# Antibody changes at the surface of ribosomal protein bS16

The target was bS16, a protein of the bacterial small ribosomal subunit. The site combined a loop carrying acidic and hydrophobic side chains with neighbouring strands, a second loop and one face of a helix.

Target sequence: MVRIRLRRIGSKGKPFYRIVVADQRAPRNGKYIDLIGTYDPLQDPPEISIDEEKINKWISNGAQPSDSVSSLMKTKGIEVK

Starting antibody Fv: VH: EVQLVQSGAEVKKPGESLKISCKGSGYDFDNYSIGWVRQMPGKGLEWMGIINLKKSSIRYSPSFQGQVTISADKSITTAYLQWSSLKASDTAMYYCARANPRTGADYWGQGTLVTVSS VL: DIVMTQTPLSSPVTLGQPASISCRSSQSLPKIADRRFFSWLQQRPGQPPRLLIYDASKRASGVPDRFSGSGAGTDFTLKISRVEAEDVGVYYCMQSQFEPRTFGGGTKVEIK

Numbering runs sequentially along each chain, with no antibody scheme applied. Every structure and binding outcome here was computed, and nothing was measured. Each round changed the best design so far, called the incumbent, and was judged against it.

## The acidic edge and the helix face

Round 1 made the heavy-chain changes I50Q+K55G, and the predicted result was a large setback. Both positions sat in CDR-H2, where Ile50 had grazed target Asp44 and Lys55 had formed a salt bridge with target Glu47. The variant could not be placed reliably on the target. Losing the charge pair was a plausible cause, but the paired changes left the blame unassigned.

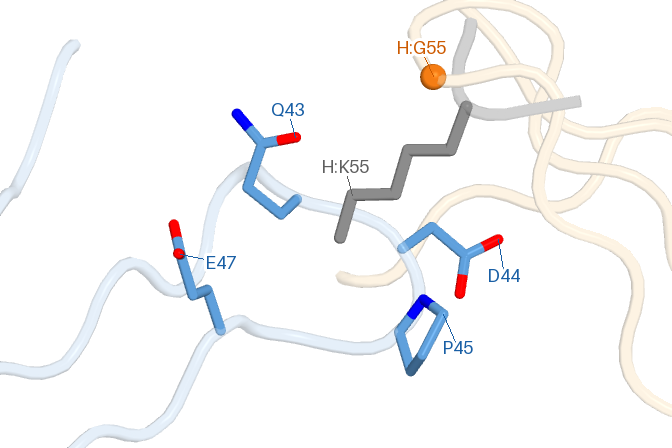
Heavy-chain K55G beside target Gln43, Asp44, Pro45 and Glu47, with the old side chain in gray, the new residue in orange and the target in blue. Each close-up shows one of several predicted models, with close polar atoms joined by dashes; the description keeps to bonds found in a majority of the models.

With light-chain P30V in round 2, binding was expected to fall far below the incumbent's. Pro30, in CDR-L1, had only brushed Ser71 on the target helix, yet the valine variant had no dependable binding geometry. So faint a contact did not explain the loss. Proline restricts the backbone, so it may have been holding the loop in shape.

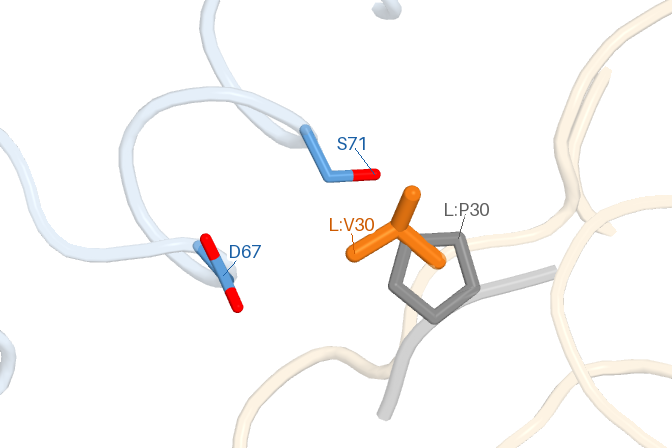
Light-chain P30V with target Asp67 and Ser71.

Round 3 tried light-chain P30V+F37R, and modelled binding deteriorated sharply. In the incumbent, these CDR-L1 residues had made glancing contacts, Pro30 with target Ser71 and Phe37 with target Tyr39. No trustworthy complex emerged for the variant. Since P30V had done similar damage alone, this said little about position 37.

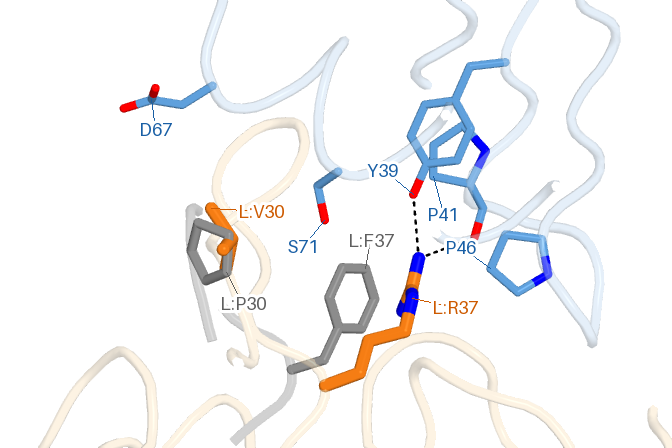
Light-chain P30V+F37R with target Tyr39, Pro41, Pro46, Asp67 and Ser71.

In round 4, the heavy-chain K55M variant seemed, by prediction, to bind far less strongly than the incumbent. Methionine is long and flexible like lysine, but has no charge to offer target Glu47, and the antibody's placement became uncertain. This time position 55 was isolated, which pointed to the salt bridge as its useful feature.

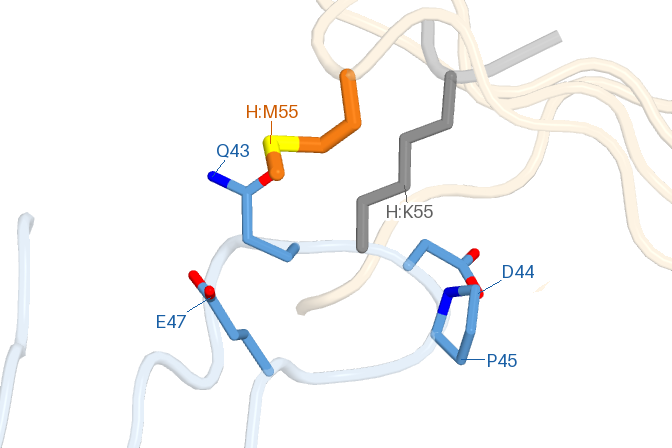
Heavy-chain K55M with target Gln43, Asp44, Pro45 and Glu47.

Heavy-chain K55L, in round 5, was predicted to weaken binding greatly. Leucine put a branched hydrocarbon where lysine had paired with target Glu47, and again no reliable complex formed. Glycine, methionine and leucine differ in size and flexibility but all lack a positive charge, the simplest explanation for their shared outcome. The starting design remained the incumbent.

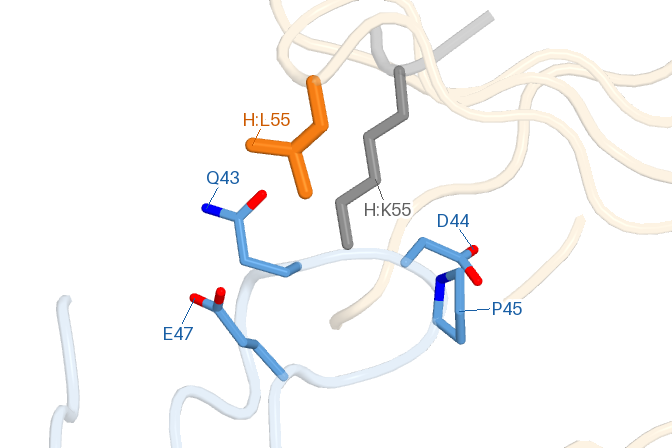
Heavy-chain K55L near target Gln43, Asp44, Pro45 and Glu47.

## Around the target's Pro41 to Pro46 loop

Round 6 tested light-chain F37R alone, and the computed verdict was an improvement. Where phenylalanine had merely skimmed target Tyr39, arginine hydrogen-bonded to that residue and to the backbone of target Pro41. Light-chain Pro30 also settled against target Ser71. Arginine's reach and hydrogen-bond donors probably let it use polar groups that a phenyl ring could not, although this had not rescued P30V in round 3. F37R was carried forward.

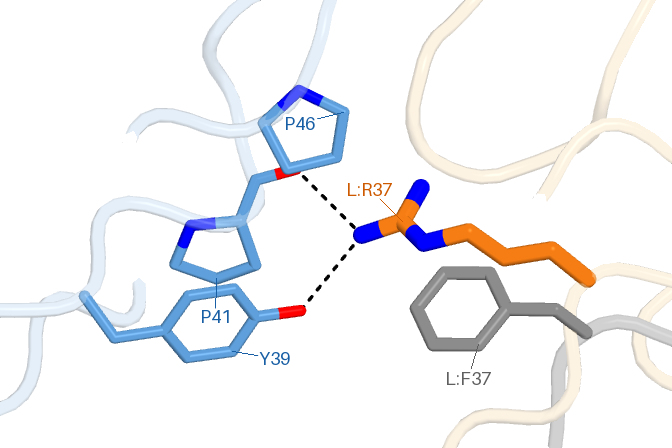
Light-chain F37R with target Tyr39, Pro41 and Pro46.

Once heavy-chain K54N was introduced in round 7, binding was expected to drop steeply relative to the new incumbent. Lysine and asparagine at this CDR-H2 position both made only marginal contact with target Gln43, so the contacts did not account for the result. Longer-range attraction between lysine and the nearby acidic residues was one possibility.

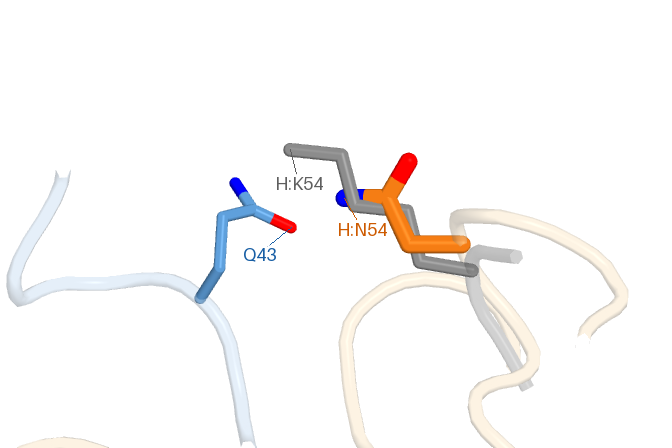
Heavy-chain K54N next to target Gln43.

Round 8 brought light-chain R37G+R101H, and predicted binding deteriorated. Arg37 had hydrogen-bonded to target Tyr39 and the Pro41 backbone, while Arg101 in CDR-L3 had formed a salt bridge with target Asp44. Neither replacement kept a consistent contact. Glycine has no side chain to reach across, and histidine is shorter than arginine and usually neutral. Either loss could have mattered, and their shares could not be separated.

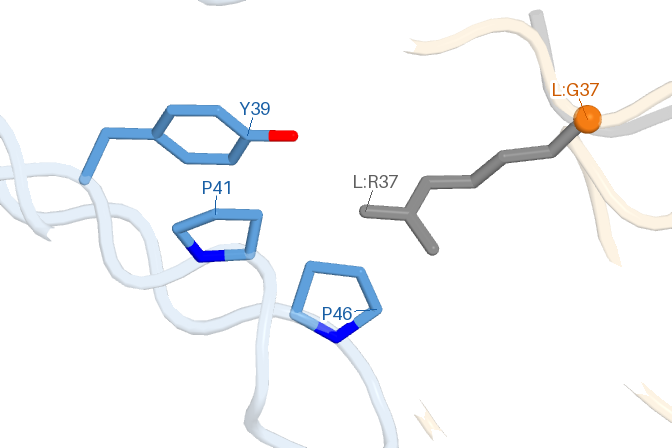
Light-chain R37G with target Tyr39, Pro41 and Pro46.

## The heavy-chain CDR-H1 and CDR-H2 surface

The heavy-chain D30T+S57T variant of round 9 appeared in the modelling to bind more strongly than the incumbent. Neither position 30 in CDR-H1 nor position 57 in CDR-H2 held a lasting target contact before or after, so direct interactions offered no explanation. Removing a negative charge might have suited the acidic patch, or the branched threonines might have steadied their loops. Neither change was tested alone, and both joined light-chain F37R in the incumbent.

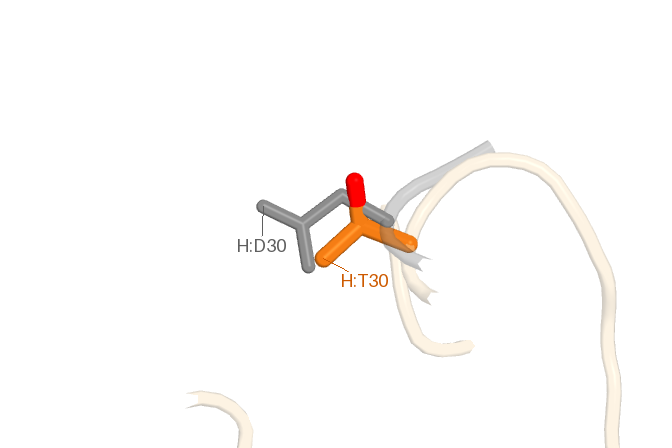
Heavy-chain D30T, with no target residue close enough to be drawn.

In round 10, heavy-chain R59W was predicted to weaken binding severely. Arg59 in CDR-H2 had paired with target Asp44 and rested against target Pro45, whereas tryptophan made no stable contact with the target. Heavy-chain Lys55 gained some packing against target Gln43, evidently too little to compensate. The rigid, uncharged indole apparently could replace neither arginine's charge nor its fit.

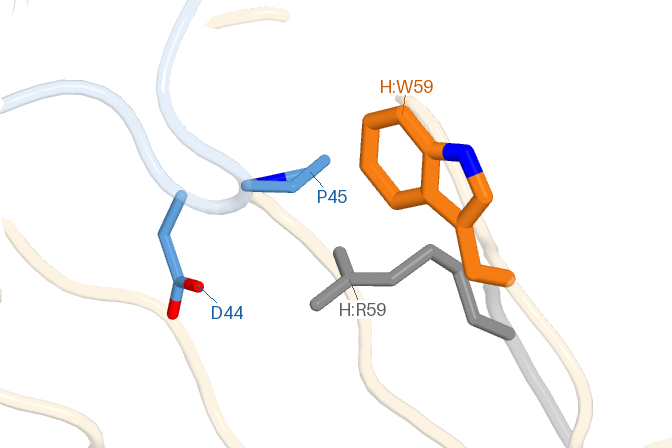
Heavy-chain R59W with target Asp44 and Pro45.

## CDR-L1 on the helix, and CDR-H3

Round 11 applied light-chain P30V to the updated incumbent, and the prediction was a major setback. Pro30 by then lay against target Ser71, and with valine the complex could no longer be modelled with confidence. The changes adopted since round 2 had not made this position tolerant of valine.

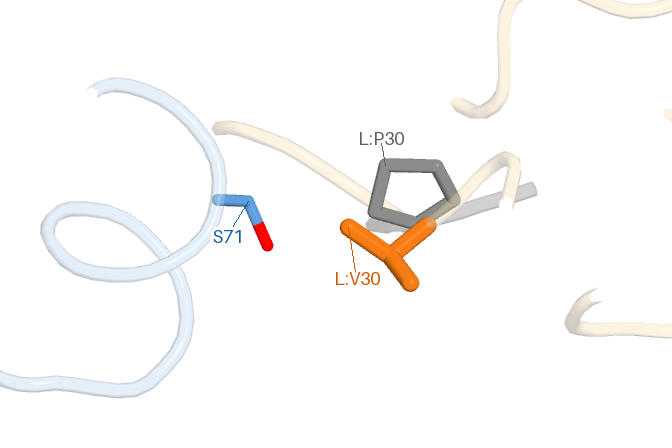
Light-chain P30V beside target Ser71.

With heavy-chain R102G + light-chain I32T in round 12, binding was expected to decrease drastically. Arg102 in CDR-H3 had hydrogen-bonded to the backbone of target Gly13 and leaned on target Leu42. Ile32 in CDR-L1 had nestled among target Tyr39, Ser71 and Leu72. The variant gave no convincing bound arrangement. Glycine removed a long side chain, and threonine brought a smaller, more polar one to a largely hydrophobic patch. Either or both could have been responsible.

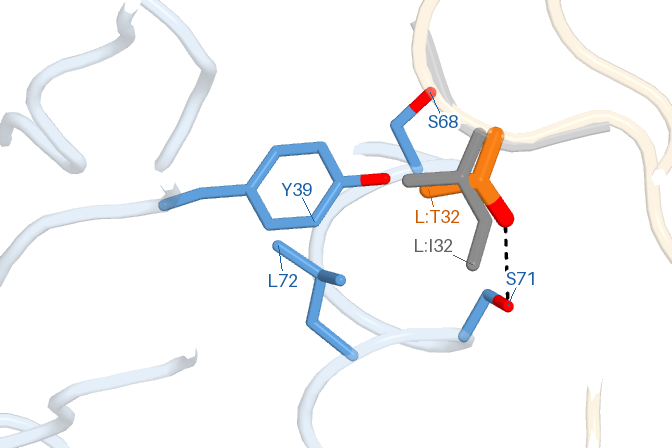
Light-chain I32T with target Tyr39, Ser68, Ser71 and Leu72.

Round 13 combined light-chain P30V+K31P, and computed binding deteriorated badly. Pro30 had been seated on target Ser71 and Lys31 had lightly touched target Ser68, but the variant's contacts were too uncertain to read. In effect the proline moved one place along the loop, which did not make up for its loss at position 30. The effect of K31P alone remained unknown.

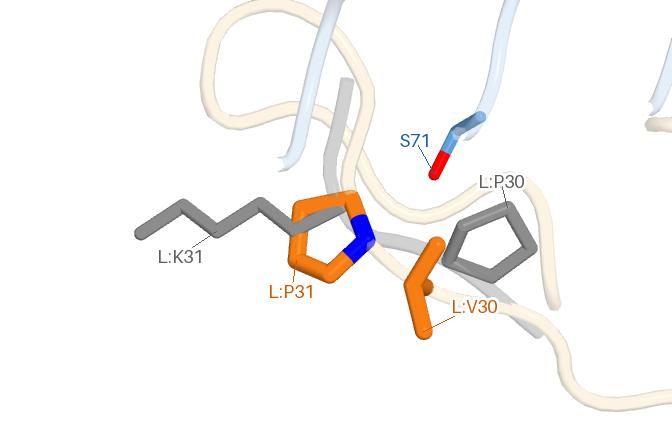
Light-chain P30V+K31P with target Ser71.

In round 14, the light-chain P30L variant seemed from its prediction to bind much more weakly than the incumbent. Leucine offered more hydrophobic surface than the proline lying against target Ser71, yet it produced no credible complex. With valine and leucine faring alike, the position probably depended on proline's compact ring or backbone constraint.

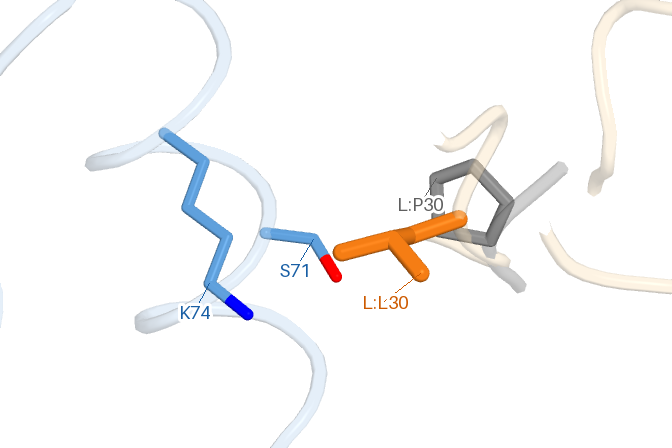
Light-chain P30L with target Ser71 and Lys74.

## Contacts at target Asp44 and Ser68

Heavy-chain R59I + light-chain K31Q, in round 15, was predicted to weaken binding. Ile59 kept the packing against target Pro45 but lost the salt bridge to target Asp44. Heavy-chain Ser33 shifted its hydrogen bond from the Asp44 side chain to its backbone, and both Ser33 and heavy-chain Ile50 closed in against that residue.

Light-chain Gln31 made a backbone hydrogen bond to target Ser68, which lysine had only grazed. Meanwhile, light-chain Ala33 lost its own bond to Ser68, and light-chain Arg37 lost its bond to the target Pro41 backbone. The missing salt bridge was a likely contributor, consistent with round 10, but paired changes and widespread rearrangement prevented a clean assignment.

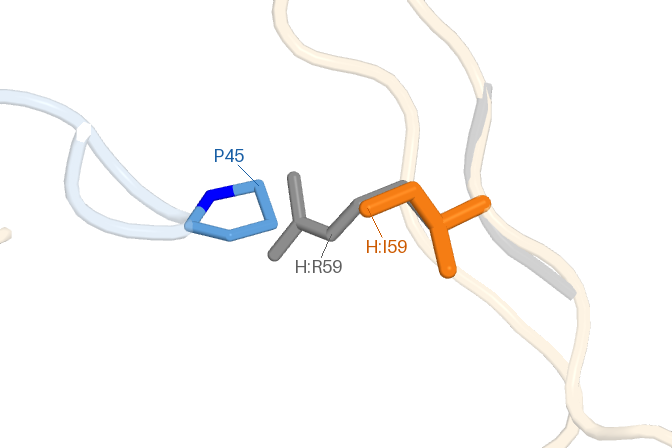
Heavy-chain R59I beside target Pro45, with the old binder laid onto the new pose.

## The whole interface

The best design overall was the one from round 9, carrying light-chain F37R and heavy-chain D30T+S57T. It was predicted to bind far better than the starting design, and its interface was modelled with confidence.

Final sequences: VH: EVQLVQSGAEVKKPGESLKISCKGSGYDFTNYSIGWVRQMPGKGLEWMGIINLKKSTIRYSPSFQGQVTISADKSITTAYLQWSSLKASDTAMYYCARANPRTGADYWGQGTLVTVSS VL: DIVMTQTPLSSPVTLGQPASISCRSSQSLPKIADRRRFSWLQQRPGQPPRLLIYDASKRASGVPDRFSGSGAGTDFTLKISRVEAEDVGVYYCMQSQFEPRTFGGGTKVEIK

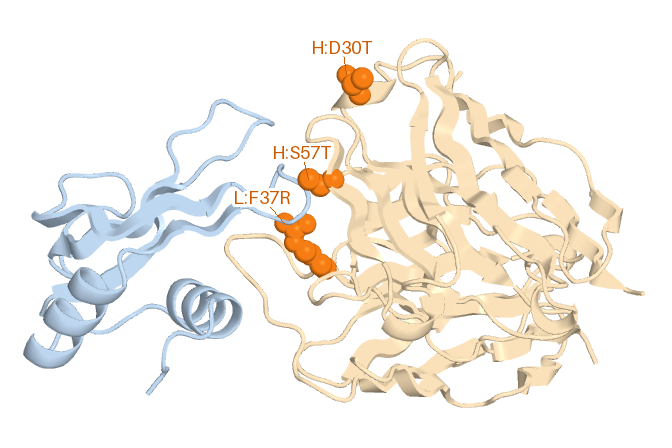
The whole final complex, with the target in pale blue, the binder in pale orange and the side chains that differ from the start as orange spheres.

The predictions favored positive side chains facing the target's acidic residues: heavy-chain Lys55 at Glu47, and heavy-chain Arg59 and light-chain Arg101 at Asp44, supported by hydrogen bonds from heavy-chain Ser33 and Asn52. At light-chain position 37 they preferred a long hydrogen-bond donor, arginine, to phenylalanine. Its bond to the target Pro41 backbone persisted in the final model, though the bond to Tyr39 was no longer evident. Lysine at heavy-chain position 54 and the paired threonines at 30 and 57 were also favored, for reasons the contacts did not reveal.

Toward the helix, the favored design used compact nonpolar residues, with light-chain Pro30 on target Ser71, light-chain Ile32 among target Tyr39, Ser71 and Leu72, and light-chain Ala33 on target Tyr17. Heavy-chain Pro101 and Arg102 covered target Leu42, with the arginine also reaching the target Gly13 backbone.

The clearest changes to avoid, by these predictions, were replacing light-chain Pro30 and neutralizing heavy-chain Lys54, Lys55 or Arg59. Keeping light-chain Ile32 and Arg101 and heavy-chain Arg102 also looked prudent, though each had been changed only alongside another residue.